The target is an HTH tetR-type domain-containing protein.

Target sequence: MDVDERRRTVSEAACRVLARDGLGALSVRNVAAEAGLPPSTVRYTFPTQASVRSHALELVFDATAARVDSVPRDLRGTAYAHAVLLELLPLDEERRIELDVYLGLGTAALTDAELRPFHDRVVDEMRQWCAQILRAVGVPDAAVPYETRRLHALVDGLAMHIVRVDPGGDASWAIDTLDRHVAGIARV

Starting minibinder sequence: SHRGMTPLQARYMPDLLEMFLSGDASRERRRAFRRSLQENRAALGDEFIRDIYRILFEVIFDGVPD

Folding the sequences together gives this model.
Amino acid sequence: MDVDERRRTVSEAACRVLARDGLGALSVRNVAAEAGLPPSTVRYTFPTQASVRSHALELVFDATAARVDSVPRDLRGTAYAHAVLLELLPLDEERRIELDVYLGLGTAALTDAELRPFHDRVVDEMRQWCAQILRAVGVPDAAVPYETRRLHALVDGLAMHIVRVDPGGDASWAIDTLDRHVAGIARV
Amino acid sequence: SHRGMTPLQARYMPDLLEMFLSGDASRERRRAFRRSLQENRAALGDEFIRDIYRILFEVIFDGVPD
């Protein structure tokens, strides 16, 4: 069996496992049984765990980016800031999972060099969104780098408190904290 | 339930497979997949969407199970 035929066999078996038994059934063993191949052959045929993990990370953070991108840019300054900040807080189950991935990635990237470039891109994107907020509320360009670091730290800290300190509770205190912070630095 | 997916839910599996297991995942392909999930959310069901997110979390930190 050549490499391309083996890859097709494994991919088709994985598709049958997923379609029949759901996402929780996806494993090397289940795909191997379905394909009629040894598990070692299935493992060898697939991309590395690092590549699979990287693609899963990108799929998660594409979701966050899509929500931020959907905020109308014609909203007035502080209304824009409020709308974007709400998309970054863990206010529903999906956003909570995105936050858990974000926090876990920060820890894992300290020791996993394959994850470090992805972590750096995610942090950079968070800071770009913070800078967009600051510019929308009139913060001068000279102050944007400093205020970006402050806002990013505040968002991360408040998000962590929502899920870990007051789970299941009302998040209005965190939203109010962000709104007051933005109002205190806004020039519009 | 664990008995399987609806035919509509199952139609997402080739694209998901390519994004995880074949290593072929352009940014545009990921965005199209995500957009399609959102456009079909009512028919797919909120539970299915949340299960995708939870499996993504598991894959990120534990990899594809042996």
């Amino acid at each position: 069996m050549d490499v391309d035929e083996r890859r097709r066999t494994v991919s088709e078996a994985a598709c049958r496992v997923l379609a029949r038994d759901g996402l929780g059934a996806l494993s090397v063993r289940n795909v191997a049984a379905e394909a009629g191949l040894p598990p070692s052959t299935v493992r060898y045929t697939f991309p590395t765990q690092a590549s699979v993990r990287s693609h899963a990370l990108e799929l998660v953070f594409d979701a966050t980016a899509a929500r931020v991108d959907s905020v109308p840019r014609d909203l007035r300054g502080t209304a824009y800031a409020h709308a974007v900040l709400l998309e970054l807080l863990p206010l529903d189950e999906e956003r909570r999972i995105e936050l858990d991935v974000y926090l876990g990635l920060g820890t894992a990237a300290l020791t996993d060099a394959e994850l470090r470039p992805f972590h750096d891109r995610v942090v950079d994107e968070m800071r770009q969104w913070c800078a967009q907020i600051l510019r929308a509320v009139g913060v001068p360009d000279a102050a944007v780098p400093y205020e970006t670091r402050r806002l990013h730290a505040l968002v991360d800290g408040l998000a962590m408190h929502i899920v870990r300190v007051d789970p299941g509770g009302d998040a209005s205190w965190a939203i109010d904290t962000l709104d007051r912070h933005v109002a205190g630095i806004a020039r519009v | 339930s664990h008995r399987g997916m609806t035919p509509l839910q199952a139609r997402y599996m080739p694209d998901l497979l390519e994004m995880f297991l074949s290593g072929d995942a352009s940014r545009e392909r990921r965005r199209a997949f995500r957009r399609s999930l959102q456009e079909n959310r009512a028919a797919l069901g909120d539970e299915f969407i949340r299960d995708i997110y939870r499996i993504l979390f598991e894959v990120i930190f534990d990899g594809v199970p042996d």

All structures and binding effects described here are computed predictions, not laboratory measurements.

The first step pairs L to V at position 21 with L to F at position 56, and leaves a weaker predicted binder. In the starting design, L21 on the binder's first helix rests against target F46, and L56 on its third helix meets target A56, L59 and V60. The variant cannot be placed reliably on the target. Shrinking one leucine may leave a gap and enlarging the other may cause crowding, but the effects cannot be separated. The starting design remains the parent, on which the next edit is made.

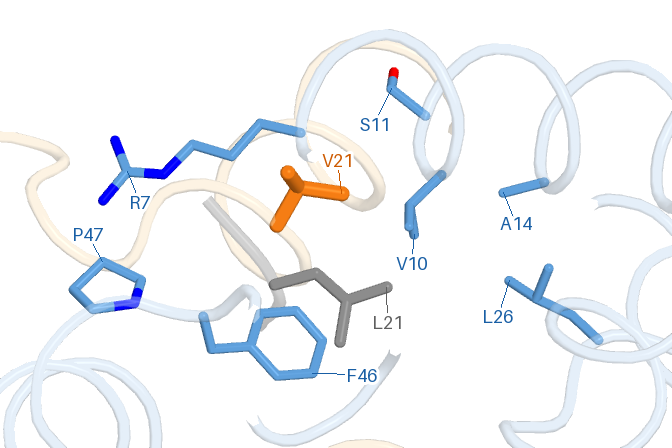
L to V at position 21 near target S11, F46 and P47, with the old side chain gray, the new one orange and target residues blue. The close-ups each come from a single predicted structure, whose polar contacts are dashed; the text follows the consensus of the predictions, so the two can differ.

If P is changed to E at position 7, predicted binding is comparable. Neither side chain, on the first helix, keeps a lasting contact with the target. Binder M19 loses its backbone hydrogen bond to target H55 at no apparent cost. The edit is not kept.

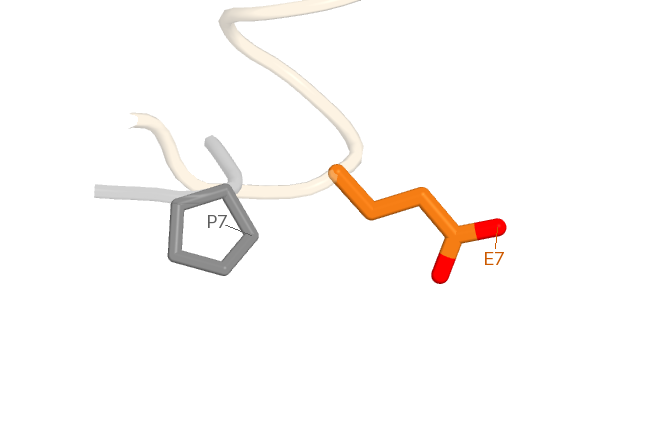
P to E at position 7, with no target residue close enough to draw.

With R to P at position 27, the binder is expected to bind about equally well. This second-helix arginine only grazes target D62, and proline makes no steady contact, so there seems little to lose. The parent stays.

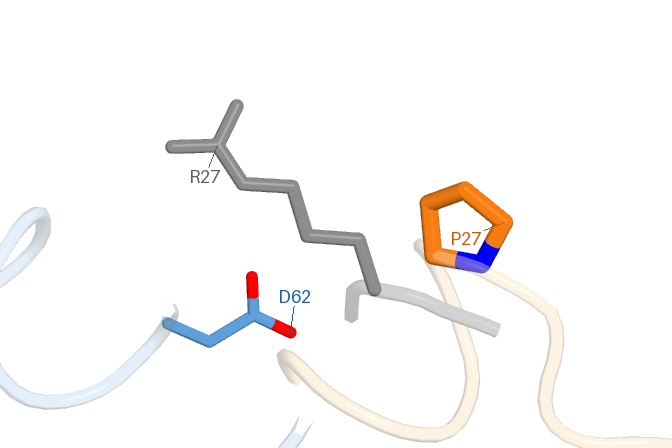
R to P at position 27, beside target D62.

Combining L to E at position 16 with Y to E at position 53 weakens predicted binding. Binder L16 only brushes target L59, but Y53 lies against target E94, I97 and E98 and hydrogen-bonds to E98. No dependable bound arrangement emerges. Glutamate at 53 would plausibly be repelled by these acidic neighbours, though the edit at 16 may contribute. Both are dropped.

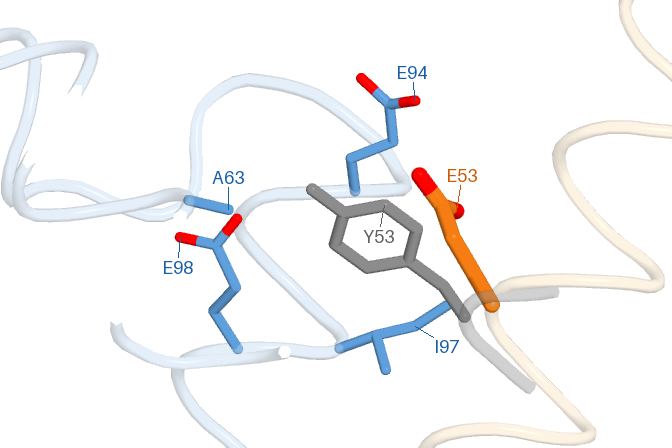
Y to E at position 53, laid onto the parent's pose, with target A63, E94, I97 and E98.

If M to D at position 19 and R to Y at position 41 are made together, binding is expected to be poorer. Binder M19 touches target L59 and bonds through its backbone to H55, while binder R41 forms a salt bridge with target E94. The variant's placement is uncertain, but aspartate is a poor partner for leucine and tyrosine lacks the charge for a salt bridge, so either edit could be responsible. Neither is kept.

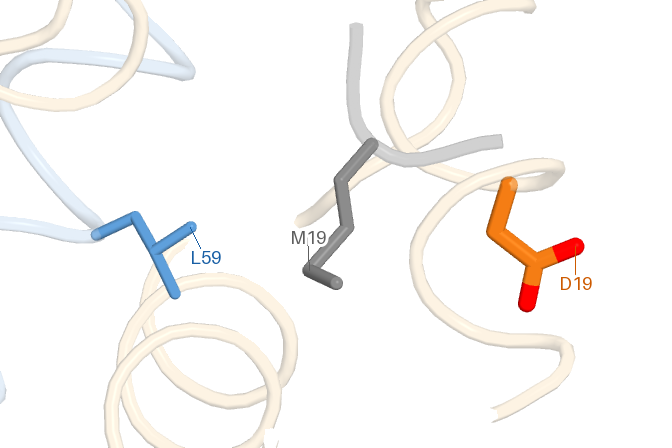
M to D at position 19, laid onto the parent's pose beside target L59.

With F to L at position 20, the binder is predicted to bind better. Phenylalanine here contacts only target A56, whereas leucine nestles against H55, A56 and L59, and the backbone hydrogen bond to H55 passes from binder M19 to L20. The smaller, branched side chain probably fits this patch more closely than a rigid ring. Binder R27 and R31 also gain salt bridges to target D62 and D69, respectively. This variant becomes the parent.

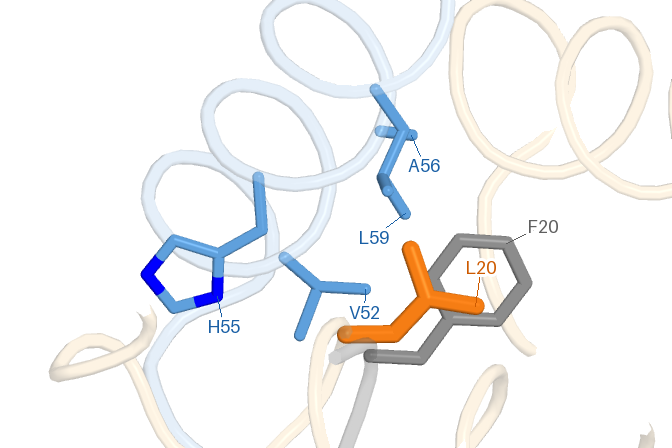
F to L at position 20, among target V52, H55, A56 and L59.

I to R at position 49 together with I to M at position 60 gives a weaker binder in the prediction. On the third helix, R49 turns a simple contact with target E94 into a salt bridge. M60 still meets target L57 and V101 and keeps the backbone bond to R53, but loses isoleucine's packing against R53 and A56. Binder M5, M13 and L21 also shed contacts. Lost packing may outweigh the new charge pair, and the parent is retained.

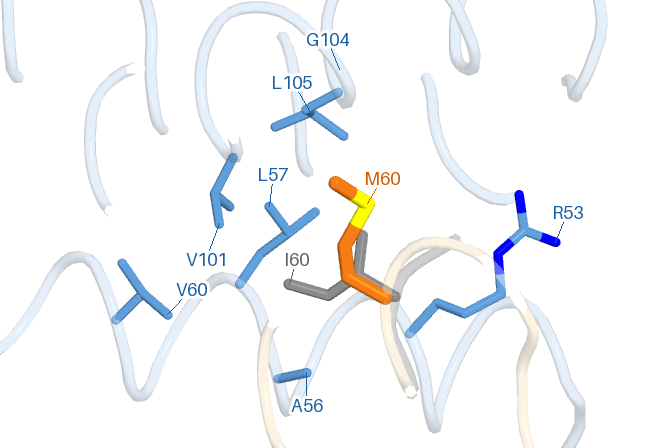
I to M at position 60, with target R53, A56, L57 and V101.

If I to V at position 55 is combined with V to D at position 64, modelled binding is poorer. Either residue at 55 reaches target L23. In the binder's tail, V64 touches target F46 and makes a backbone hydrogen bond to Q49, whereas aspartate holds on to neither, and binder P65 loses its backbone bond to target V28. A loosened tail is a plausible cause, although the edits are not tested apart. Both are discarded.

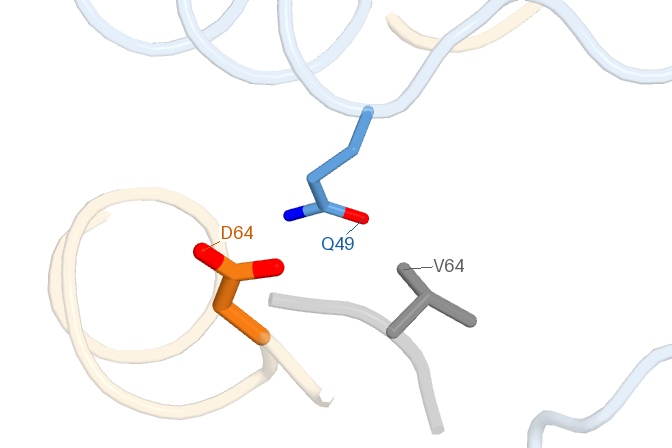
V to D at position 64 near target Q49, with the old binder laid onto the new pose.

With L to D at position 20, the binder is expected to bind far worse. Leucine sits against target H55, A56 and L59, and the aspartate variant finds no convincing way to dock. Burying a charge on this largely nonpolar patch would cost it its surrounding water while also sacrificing leucine's packing, which probably explains the large drop. The parent keeps L20.

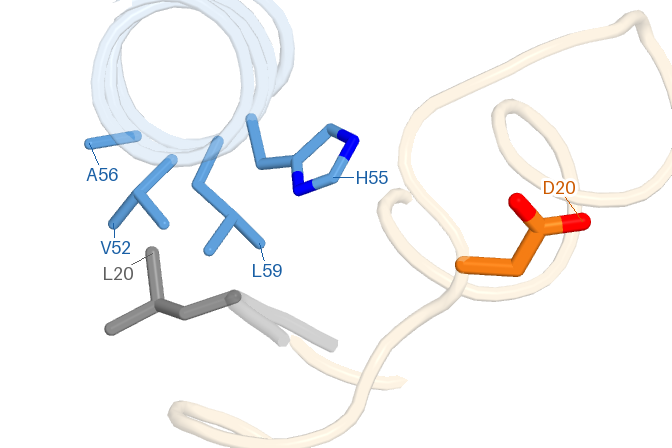
L to D at position 20, laid onto the parent's pose, with target V52, H55, A56 and L59.

E to R at position 18 leaves a weaker predicted binder. The first-helix glutamate only skims target S11, but arginine brings a positive charge close to target R8, suggesting repulsion. Binder L21 also parts from target P47, and binder R27 loses salt bridges to target D62 and E125. The edit is set aside.

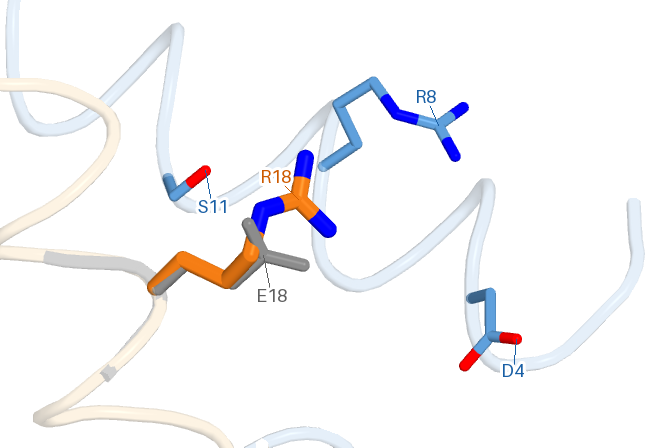
E to R at position 18, near target D4, R8 and S11.

If M to A at position 13 accompanies L to D at position 21, computed binding is poorer. Alanine preserves methionine's contact with target L18. Binder L21 spans target S11, F46 and P47, while aspartate reaches only P47. Withdrawing a nonpolar partner from the F46 ring may be the main cost, but the smaller residue at 13 and contacts lost by binder R27 and I60 could also matter. The parent stands.

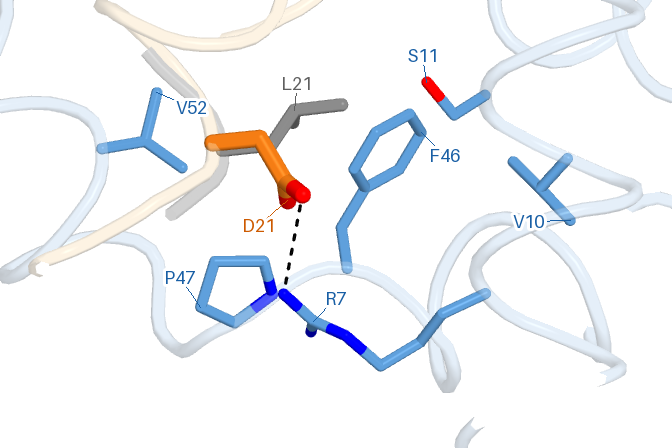
L to D at position 21, with target S11, F46 and P47.

With R to F at position 31 and P to E at position 65, the binder is predicted to bind about as well as the parent. Position 31 trades a salt bridge with target D69 for packing against D62. In the tail, E65 adds a contact with target S27 and keeps the hydrogen bond to V28, which joins the backbones and so need not depend on the side chain. Neither edit is carried forward.

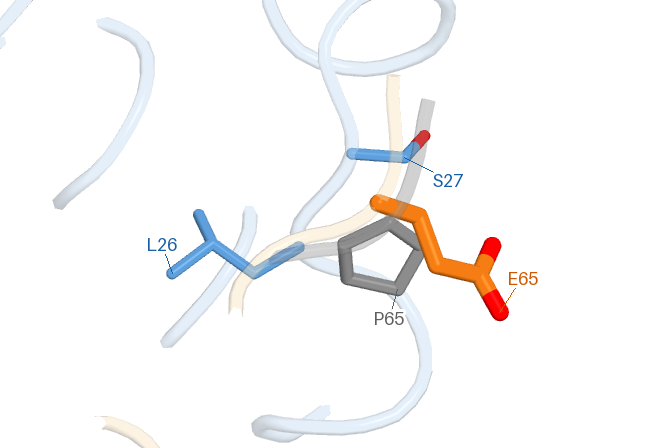
P to E at position 65, beside target L26 and S27.

Y to L at position 53 leaves a roughly equal binder by prediction. Leucine still lies against target E94 and I97, but gives up tyrosine's packing and hydrogen bond with E98. That bond appears dispensable when nonpolar bulk remains, though new contacts from binder M19 and A25 to target H55 may compensate. The parent keeps Y53.

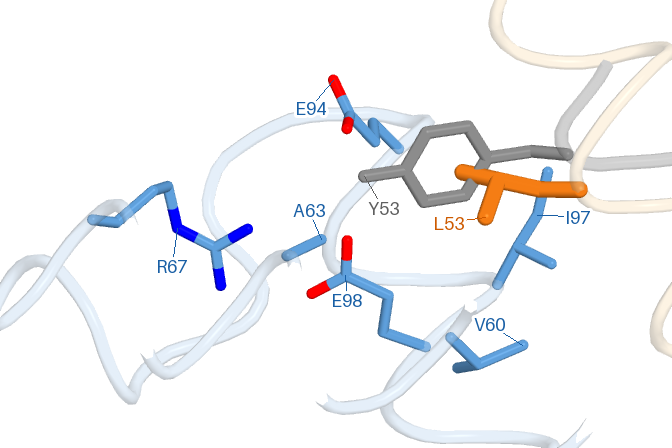
Y to L at position 53, with target E94, I97 and E98.

If L to S at position 17 is made along with L to F at position 20, binding is expected to be poorer. Binder L17 covers target A14 and C15, and L20 covers H55, A56 and L59, but the variant has no trustworthy placement. Phenylalanine has already proved less favorable at 20 in the predictions, and a small polar serine may weaken the first helix's hold further. Both edits are dropped.

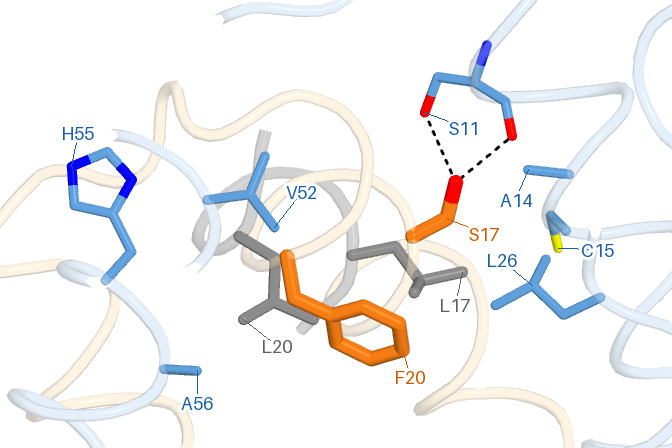
L to S at position 17 and L to F at position 20, with target A14, C15, H55 and A56.

With S to H at position 1 and L to N at position 21, the binder is predicted to bind worse. Position 1 has no stable contact either way, which points toward 21 without isolating it. Asparagine stays against target F46 and P47 but loses S11, and its polar amide probably suits those rings less well than leucine does. The binder's tail also loses contacts with target F46 and V28. The parent is unchanged.

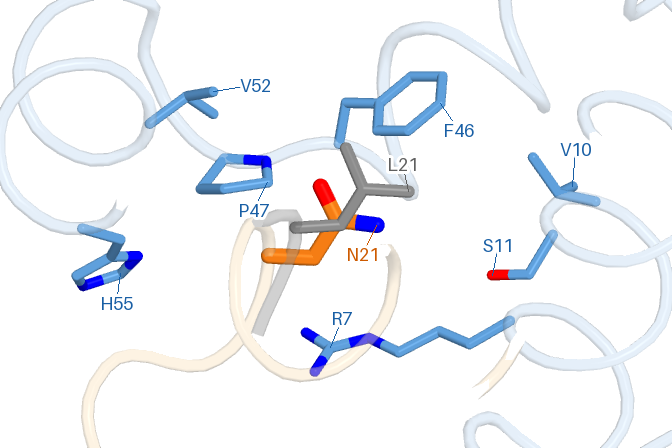
L to N at position 21, near target S11, F46 and P47.

S to T at position 22 together with R to F at position 34 leaves a far stronger predicted binder. Serine and threonine both just graze target H55. On the second helix, R34 touches target A63, while phenylalanine reaches both A63 and L59, plausibly extending the nonpolar cluster that binder M19, L20 and L56 form around L59. Binder L20 also gains contact with target V52, and binder G23 makes a backbone hydrogen bond to H55. The ring is the more obvious explanation, but threonine may help settle the end of the first helix, so the credit belongs to the pair. The gain comes despite the loss of binder R27's salt bridges. This variant becomes the parent.

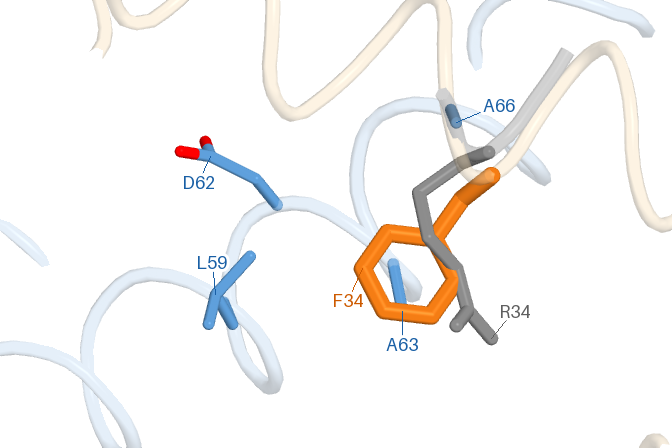
R to F at position 34, with target L59, D62, A63 and A66.

If R is changed to K at position 50, modelled binding is comparable. Lysine still touches target E93 but does not form arginine's salt bridge, suggesting that this pairing adds little. The edit is not kept.

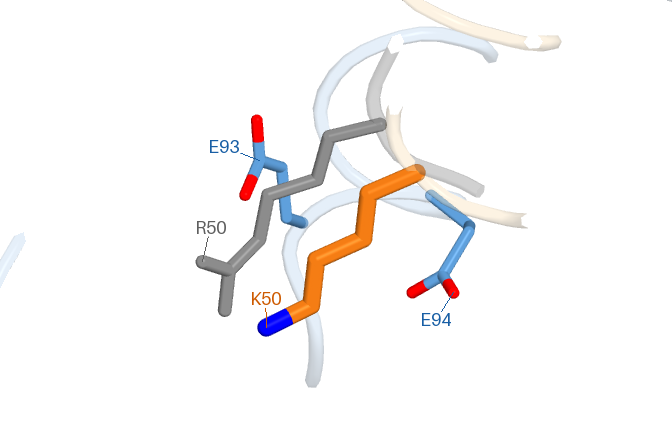
R to K at position 50, beside target E93 and E94.

The best design overall carries F to L at position 20, S to T at position 22 and R to F at position 34, and is predicted to bind far better than the start.

Final sequence: SHRGMTPLQARYMPDLLEMLLTGDASRERRRAFFRSLQENRAALGDEFIRDIYRILFEVIFDGVPD

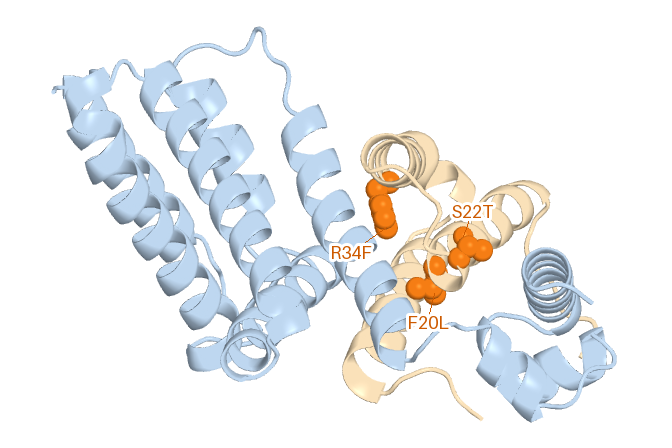
The final complex, with the target pale blue, the binder pale orange and side chains that differ from the start as orange spheres.

The predictions favor a binder that fits nonpolar side chains closely around target V52, H55, A56, L59 and A63. Binder position 20 gives the clearest lesson: leucine does better than phenylalanine and far better than aspartate. Phenylalanine at 34 is strongly favored in combination with threonine at 22. Paired edits argue, less directly, for keeping leucines at 17, 21 and 56, methionine at 19, isoleucine at 60 and valine at 64. At 53, either tyrosine or leucine serves.

Around this core, the modelled binder meets acidic target residues with arginines: R30 pairs with E58 and D62, R31 with D62, D69 and E125, R41 with E94, and R50 and R54 with E93. Individual salt bridges appear to matter less than packing, since arginines at 27, 31 and 50 are replaceable in the parents tested. The predictions advise against a negative charge at 20 and against arginine at 18, near target R8. More tentatively, they disfavor smaller or polar residues at 17 and 21, and acidic ones at 19, 53 and 64.